The target is a DUF4806 domain-containing protein from Drosophila, and the sequence used here may cover just one domain. Its binding site is a mostly helical surface where arginines and lysines lie among aromatic side chains, with further arginines on adjoining loops.

Target sequence: MVALRSEIGSIKAKVCGEIRKPKVVLPCPPLTTIEELDHFEHSLQEESFFKNVIAELMMSGEKAFDKWIRSSWRSIVSDEVARQCSWRGTEEKKCIRGLRVTLAIRTGFKERFSLEDADFDRITQKFFQYAQDRV

Starting antibody Fv: VH: QVQLVQSGAEVKKPGSSVKVSCKASGYTFSNYRIHWVRQAPGQGLEWMGEIFPKVGETDYNQRFKGRVTITADESTSTAYMELSSLRSEDTAVYYCARALGKDGDIAAIWGQGTLVTVSS VL: DIVMTQTPLSLSVTPGQPASISCRSSQSVFHGPGINLLHWYLQKPGQSPQLLIYEASKRFSGVPDRFSGSGSGTDFTLKISRVEAEDVGVYYCMQTLFLPPTFGQGTKLEIK

The two are predicted to dock like this:
Amino acid sequence: MVALRSEIGSIKAKVCGEIRKPKVVLPCPPLTTIEELDHFEHSLQEESFFKNVIAELMMSGEKAFDKWIRSSWRSIVSDEVARQCSWRGTEEKKCIRGLRVTLAIRTGFKERFSLEDADFDRITQKFFQYAQDRV
Amino acid sequence: QVQLVQSGAEVKKPGSSVKVSCKASGYTFSNYRIHWVRQAPGQGLEWMGEIFPKVGETDYNQRFKGRVTITADESTSTAYMELSSLRSEDTAVYYCARALGKDGDIAAIWGQGTLVTVSS
Amino acid sequence: DIVMTQTPLSLSVTPGQPASISCRSSQSVFHGPGINLLHWYLQKPGQSPQLLIYEASKRFSGVPDRFSGSGSGTDFTLKISRVEAEDVGVYYCMQTLFLPPTFGQGTKLEIK
């Protein structure tokens, strides 16, 4: 419903020389390759993009913090990408602990739930650890 | 066969430290987490922390923050748990356990336990 | 910390009879379809704990099929279809989704 009114507004804006699209910075569809993740990671070095990603993640109404974390990750990475990553990394898997995307999600989590970094880190670790079981 | 062999029982005075060793064999040590769990006499089990030896990364139960240090020596395939500022409440059997799978968190293979007695 | 509550705290069972142990977590330990991070251990007298069931329902290698686990979210059950003398000990449930991992208080199983 909100998306339909947004689409109508966007069409009118283009005709009248005005663009009123909602800013959507999250990938659609979620990232499908490690190369796409690396590109997204590079884009997050730009601070306004970083803050826009956080803002979009915080639009979720999910009240359970563990579900919020999992849904946030799923909105950015496909399970195919997730199974190639792990919290600490291995010879075969990309380390995600130090990524700016990880920092972005953690920042939104802490602002939304006022919980500790360790709570976020634990759920994120499980999300990647069990990715193979979801594929 | 996978095996974890722990150091022998210890008697300690309050305020001192203890370091329990856990020597692993039968698998690639660096690929599996080692957990530390304790059990006070007649009591249940309490998770203390873990280490992933490949990268040396640790997690701790906040109840022990500042008193527990978990380390691993890949050259000897040995994990260590050091508990400082000992109190009588720290009298317990201390277990090490290896994770079920690589990069996993489910304690599956347990050492024999090490009794640490803290008394004045 | 996530509290794991076991009931009953002790039970006496005639050999050959079934036994059932419940574990309730203070928060859901569901992580995804078929992925509940709830595990069951048996500690036989004088021994280290041993893994019986992991992820709610999966039997660890070498565990007899008379042991089964079920449940999802907050409520879990360990069942022993026919209790044998070697099953004596203390049973613990454990969650590993949240930090710190926590155990239930234990259920002592005895043979009549």

Numbering runs sequentially along each chain. The site includes target F65, D66 and R70, a helical stretch from A118 to D133, and the loop residues W87, R88 and R97. All structures and binding changes here are computed predictions, and none is measured. Each mutant is compared with the parent, the best design up to that point.

## Mutant 1: light-chain L37->Y

Light-chain L37, in CDR-L1, rests against target K126 and Y130. With tyrosine in its place, the mutant is a poorer predicted binder. No reliable pose emerges, so the new contacts are unknown, but the ring may be too bulky for the space leucine fills.

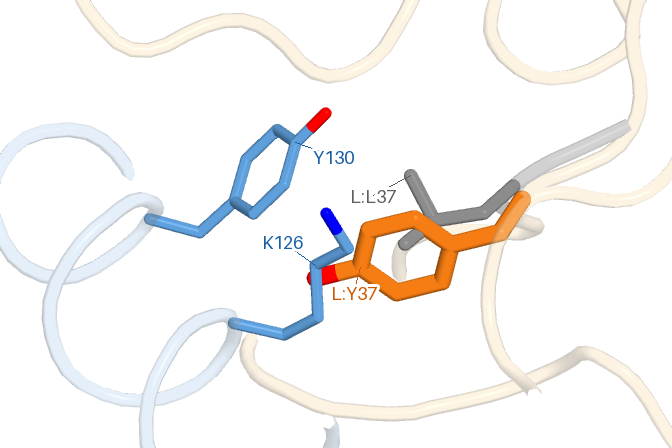
Light-chain L37->Y laid onto the parent's pose, with the old side chain in gray, the new one in orange, and target K126 and Y130 in blue. Dashes in these pictures mark polar contacts in a single prediction; a bond that most other predictions lack is treated as absent in the text.

## Mutant 2: light-chain I35->T

This substitution puts a smaller, polar residue in CDR-L1, where isoleucine lies against target Y130. The result is a poorer predicted binder, whose placement on the target is uncertain. Threonine keeps the branched shape but probably offers too little nonpolar surface to the tyrosine ring.

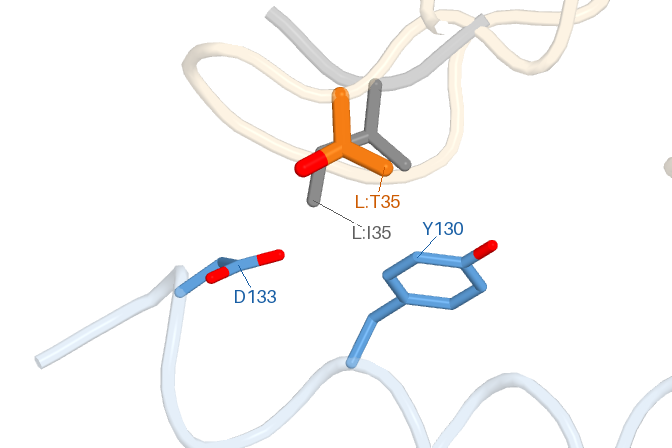
Light-chain I35->T, shown with target Y130 and D133.

## Mutant 3: heavy-chain E57->R

Heavy-chain E57, in CDR-H2, leans on target R88 and forms salt bridges with R88 and R97. Reversing its charge gives a poorer predicted binder. The arginine's contacts cannot be assigned, though repulsion from the target's loop arginines is a likely cause.

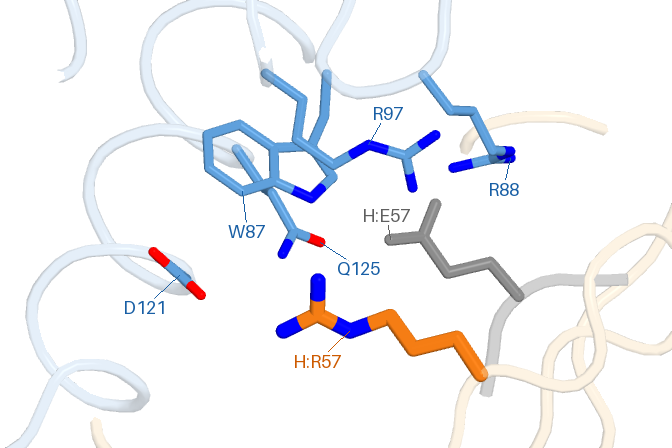
Heavy-chain E57->R among target W87, R88, R97, D121 and Q125.

## Mutant 4: light-chain L99->D

Aspartate replaces a CDR-L3 leucine that sits against target R122. This mutant is a poorer predicted binder and has no dependable pose. An acid beside an arginine can look attractive, but a salt bridge needs suitable geometry. Here the substitution may only trade nonpolar packing for a partly buried charge.

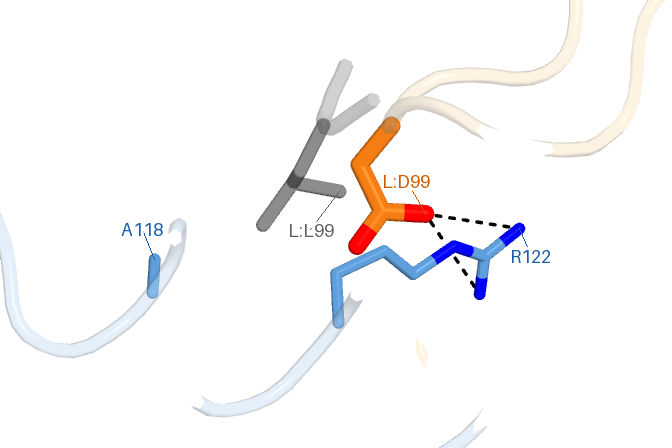
Light-chain L99->D beside target A118 and R122.

## Mutant 5: heavy-chain G104->S

Heavy-chain G104, in CDR-H3, only grazes target Q129. The serine mutant is a better predicted binder and becomes the parent. Its contact with Q129 is just as marginal, so the contacts do not explain the gain. One possibility is that serine, being less flexible than glycine, steadies the loop.

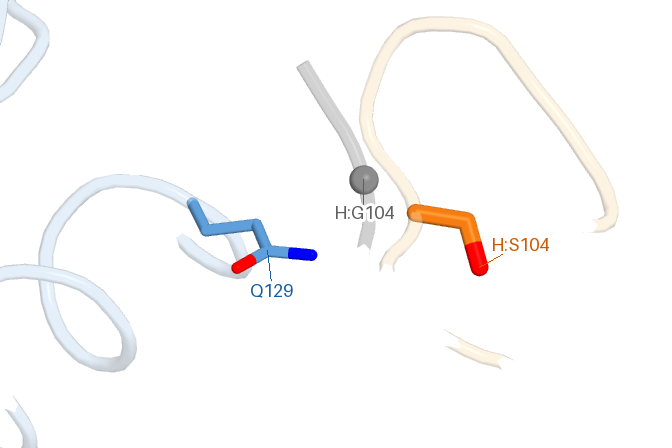
Heavy-chain G104->S near target Q129.

## Mutant 6: heavy-chain F52->Y

The substitution adds a hydroxyl to a CDR-H2 ring that lies against target R88. The mutant is about as good a predicted binder as the parent, which keeps its phenylalanine. Tyrosine makes no consistent contact with the target, suggesting that this ring's packing contributes little in the current parent.

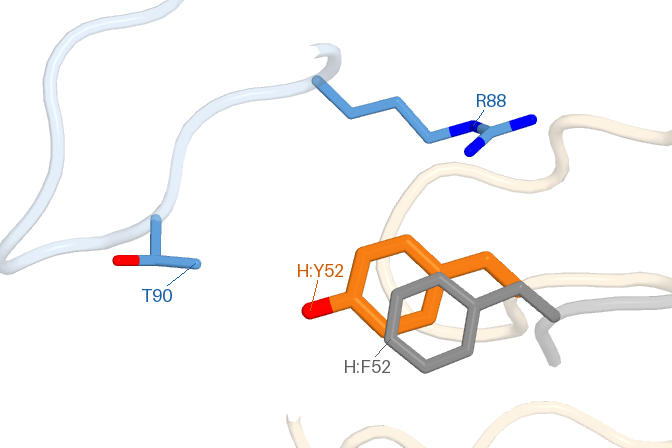
Heavy-chain F52->Y with target R88 and T90.

## Mutant 7: heavy-chain D103->Y

Heavy-chain D103, in CDR-H3, hydrogen-bonds to target Q129 through its own backbone. Tyrosine here makes a far poorer predicted binder, with no trustworthy pose. A backbone bond alone does not explain such dependence on the side chain. Aspartate may support the loop's shape, or its charge may suit the basic site.

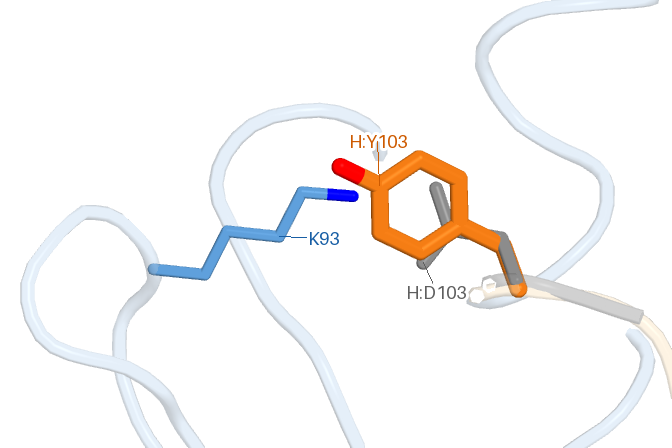
Heavy-chain D103->Y laid onto the parent's pose, with target K93.

## Mutant 8: light-chain H31->D

Light-chain H31, in CDR-L1, nestles among target R70, K126, F127 and Y130. It hydrogen-bonds to R70 and to the backbone of K126 and F127. The aspartate mutant is a much poorer predicted binder and cannot be placed with confidence. Despite the positive charges nearby, a short carboxylate probably cannot reproduce histidine's combination of ring packing and hydrogen-bond donation.

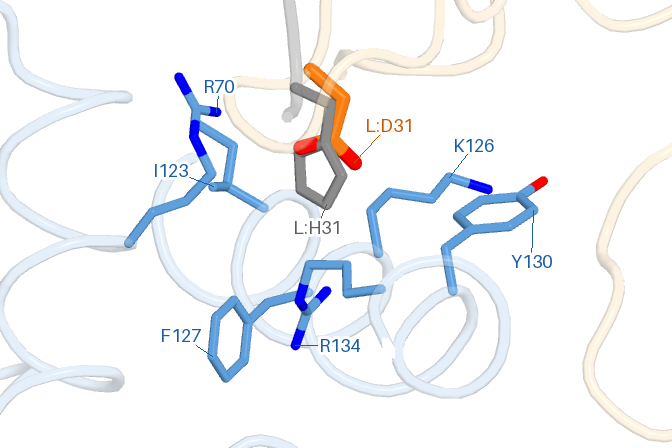
Light-chain H31->D among target R70, I123, K126, F127, Y130 and R134.

## Mutant 9: light-chain I35->P

In the current parent, light-chain I35 contacts target Y130 and D133. Proline yields a far poorer predicted binder, and its binding geometry is unresolved. Because proline restricts the backbone and lacks an amide hydrogen, it may distort CDR-L1 as well as giving up isoleucine's packing.

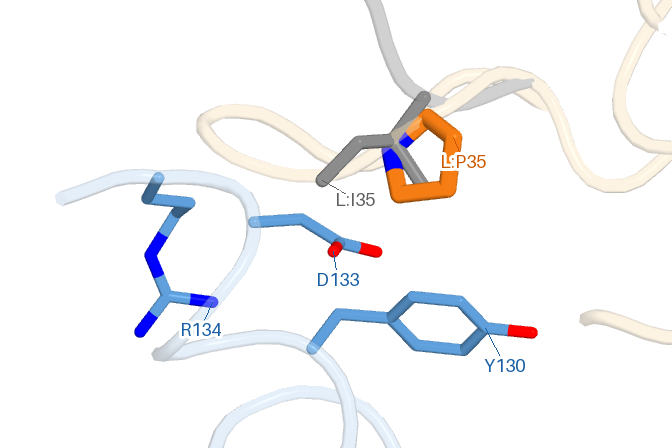
Light-chain I35->P overlaid on the parent's pose, near target Y130, D133 and R134.

## Mutant 10: light-chain L97->F

Light-chain L97, in CDR-L3, fits against target I123 and K126 while its backbone hydrogen-bonds to R122. With phenylalanine, the design is a much poorer predicted binder. There is no firm pose to inspect, but the larger, rigid ring could push the loop off the helix and disturb the backbone bond too.

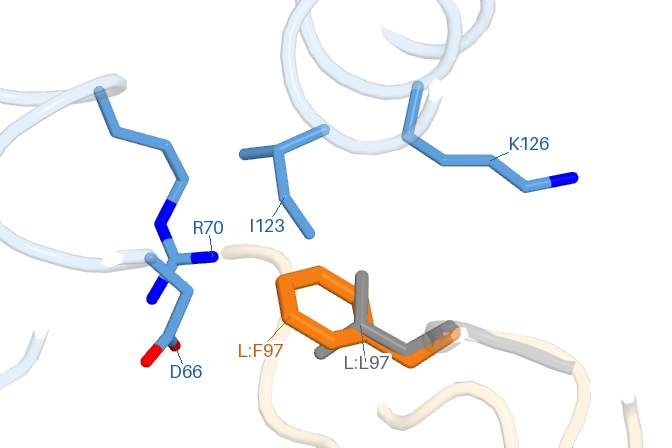
Light-chain L97->F laid onto the parent's pose, with target D66, R70, I123 and K126.

## Mutant 11: heavy-chain R33->Y

Heavy-chain R33, in CDR-H1, sits close to target R88, which carries the same charge. Tyrosine makes this mutant a better predicted binder, and it is carried forward alongside heavy-chain S104. The new side chain lies against R88 and hydrogen-bonds to it. Relief of repulsion and the added contacts may both help, and this substitution cannot separate them.

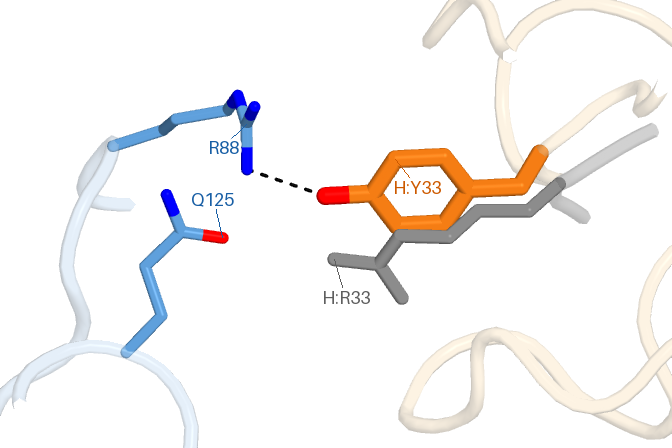
Heavy-chain R33->Y beside target R88 and Q125.

## Mutant 12: light-chain I35->M

A longer, unbranched side chain replaces the isoleucine that touches target Y130 and D133. The mutant is a poorer predicted binder. Methionine still meets Y130 and reaches R134 in place of D133. Taken with threonine and proline, this suggests that the position depends on isoleucine's particular shape as well as its nonpolar character.

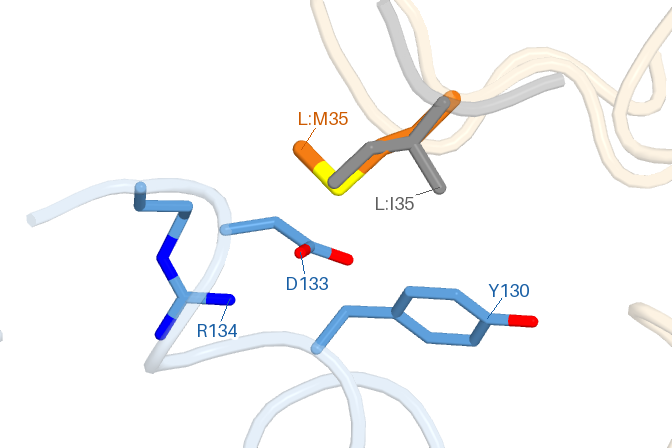
Light-chain I35->M with target Y130, D133 and R134.

## Mutant 13: heavy-chain D103->N

Asparagine keeps the size of heavy-chain D103, whose backbone bonds to target Q129, while removing its charge. The outcome is a far poorer predicted binder without a settled pose. Since both tyrosine and asparagine do badly, bulk alone is an unlikely explanation. The carboxylate itself seems to matter, although the parent's contacts do not show why.

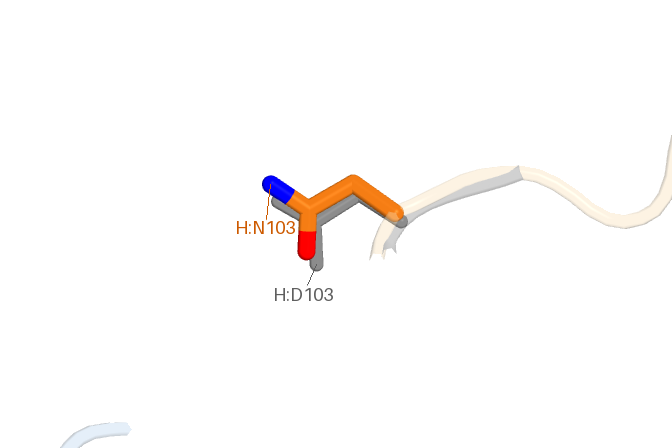
Heavy-chain D103->N laid onto the parent's pose, with no target residue close enough to draw.

## Mutant 14: heavy-chain D105->Y

Heavy-chain D105, in CDR-H3, forms salt bridges with target R122 and K126, a helical turn apart. Exchanging it for tyrosine produces a much poorer predicted binder. The modelled complex is too uncertain to give contacts. Loss of the charge pairing is the likely cause, perhaps compounded by crowding from the ring.

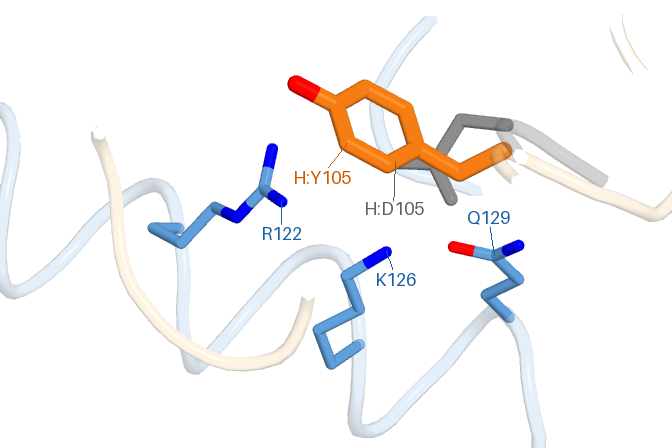
Heavy-chain D105->Y overlaid on the parent's pose, with target R122, K126 and Q129.

## Mutant 15: light-chain L37->I

The leucine against target K126 and Y130 is changed to its isomer. This mutant is a comparable predicted binder, and the parent retains leucine. Isoleucine keeps the same partners, consistent with a space that suits a medium aliphatic side chain better than tyrosine.

Elsewhere, heavy-chain E57 gains packing with target R97, light-chain T96 gains a backbone hydrogen bond to target K126, and light-chain H31 loses its packing with target F127. Heavy-chain D103 also forms a salt bridge with target K93, a possible clue to the value of that aspartate.

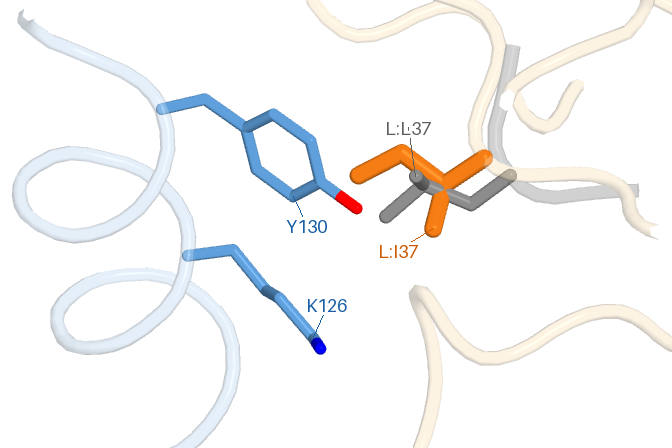
Light-chain L37->I beside target K126 and Y130.

## Mutant 16: heavy-chain V55->D

Heavy-chain V55, in CDR-H2, makes only glancing contact with target R88. With aspartate, the mutant is a far better predicted binder and becomes the parent. D55 forms salt bridges with target R88 and R97, joining heavy-chain E57, and this charge matching probably drives the gain.

The light chain shifts too. Its L99 gains contact with target A118, and its E55 is no longer close to the like charge of target D133. Light-chain H31 and L97 lose their packing with target F127 and K126, respectively.

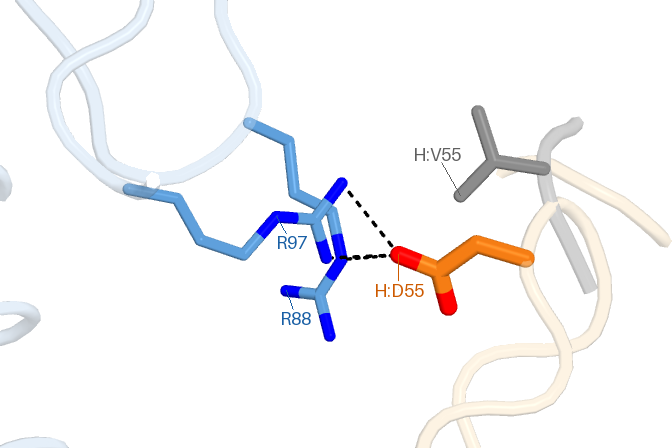
Heavy-chain V55->D with target R88 and R97.

## The final design

The best design of the series is mutant 16, which carries heavy-chain G104->S, R33->Y and V55->D with the light chain unchanged. It is a far better predicted binder than the starting Fv, and its interface is modelled with confidence.

Final sequence: VH: QVQLVQSGAEVKKPGSSVKVSCKASGYTFSNYYIHWVRQAPGQGLEWMGEIFPKDGETDYNQRFKGRVTITADESTSTAYMELSSLRSEDTAVYYCARALGKDSDIAAIWGQGTLVTVSS VL: DIVMTQTPLSLSVTPGQPASISCRSSQSVFHGPGINLLHWYLQKPGQSPQLLIYEASKRFSGVPDRFSGSGSGTDFTLKISRVEAEDVGVYYCMQTLFLPPTFGQGTKLEIK

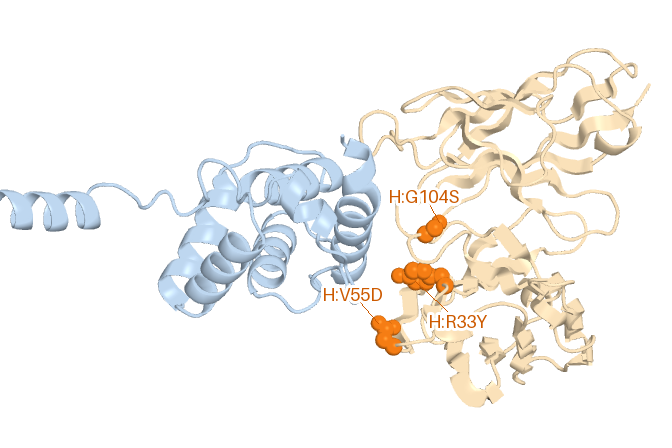
The whole final complex, with the target in pale blue, the binder in pale orange, and side chains that differ from the start as orange spheres.

## What this target wants

The predictions favor acidic side chains placed where they can pair with the target's basic residues. Heavy-chain D55 and E57 meet target R88 and R97, heavy-chain D105 spans target R122 and K126, and the untested heavy-chain E50 also pairs with R122. At heavy-chain 33, they prefer tyrosine, which hydrogen-bonds to target R88 and Q125 in the final design. They also favor heavy-chain D103 and S104, for reasons the contacts leave open.

On the light chain, the predictions favor close fit against the helices. That means histidine at 31 for packing and hydrogen bonds, isoleucine at 35 against target Y130, leucine or isoleucine at 37, and leucine at 97 and 99. Light-chain F98 covers target F65 and D66, but no mutant tests it.

They disfavor positive charge facing the target's loop arginines, loss of the acid at heavy-chain 103 or 105, aromatic rings at light-chain 37 or 97, and proline at light-chain 35. Negative charge does not help everywhere, since aspartate at light-chain 31 or 99 weakens predicted binding. The added acid that the predictions reward replaces a side chain making little contact, within reach of the target's arginines.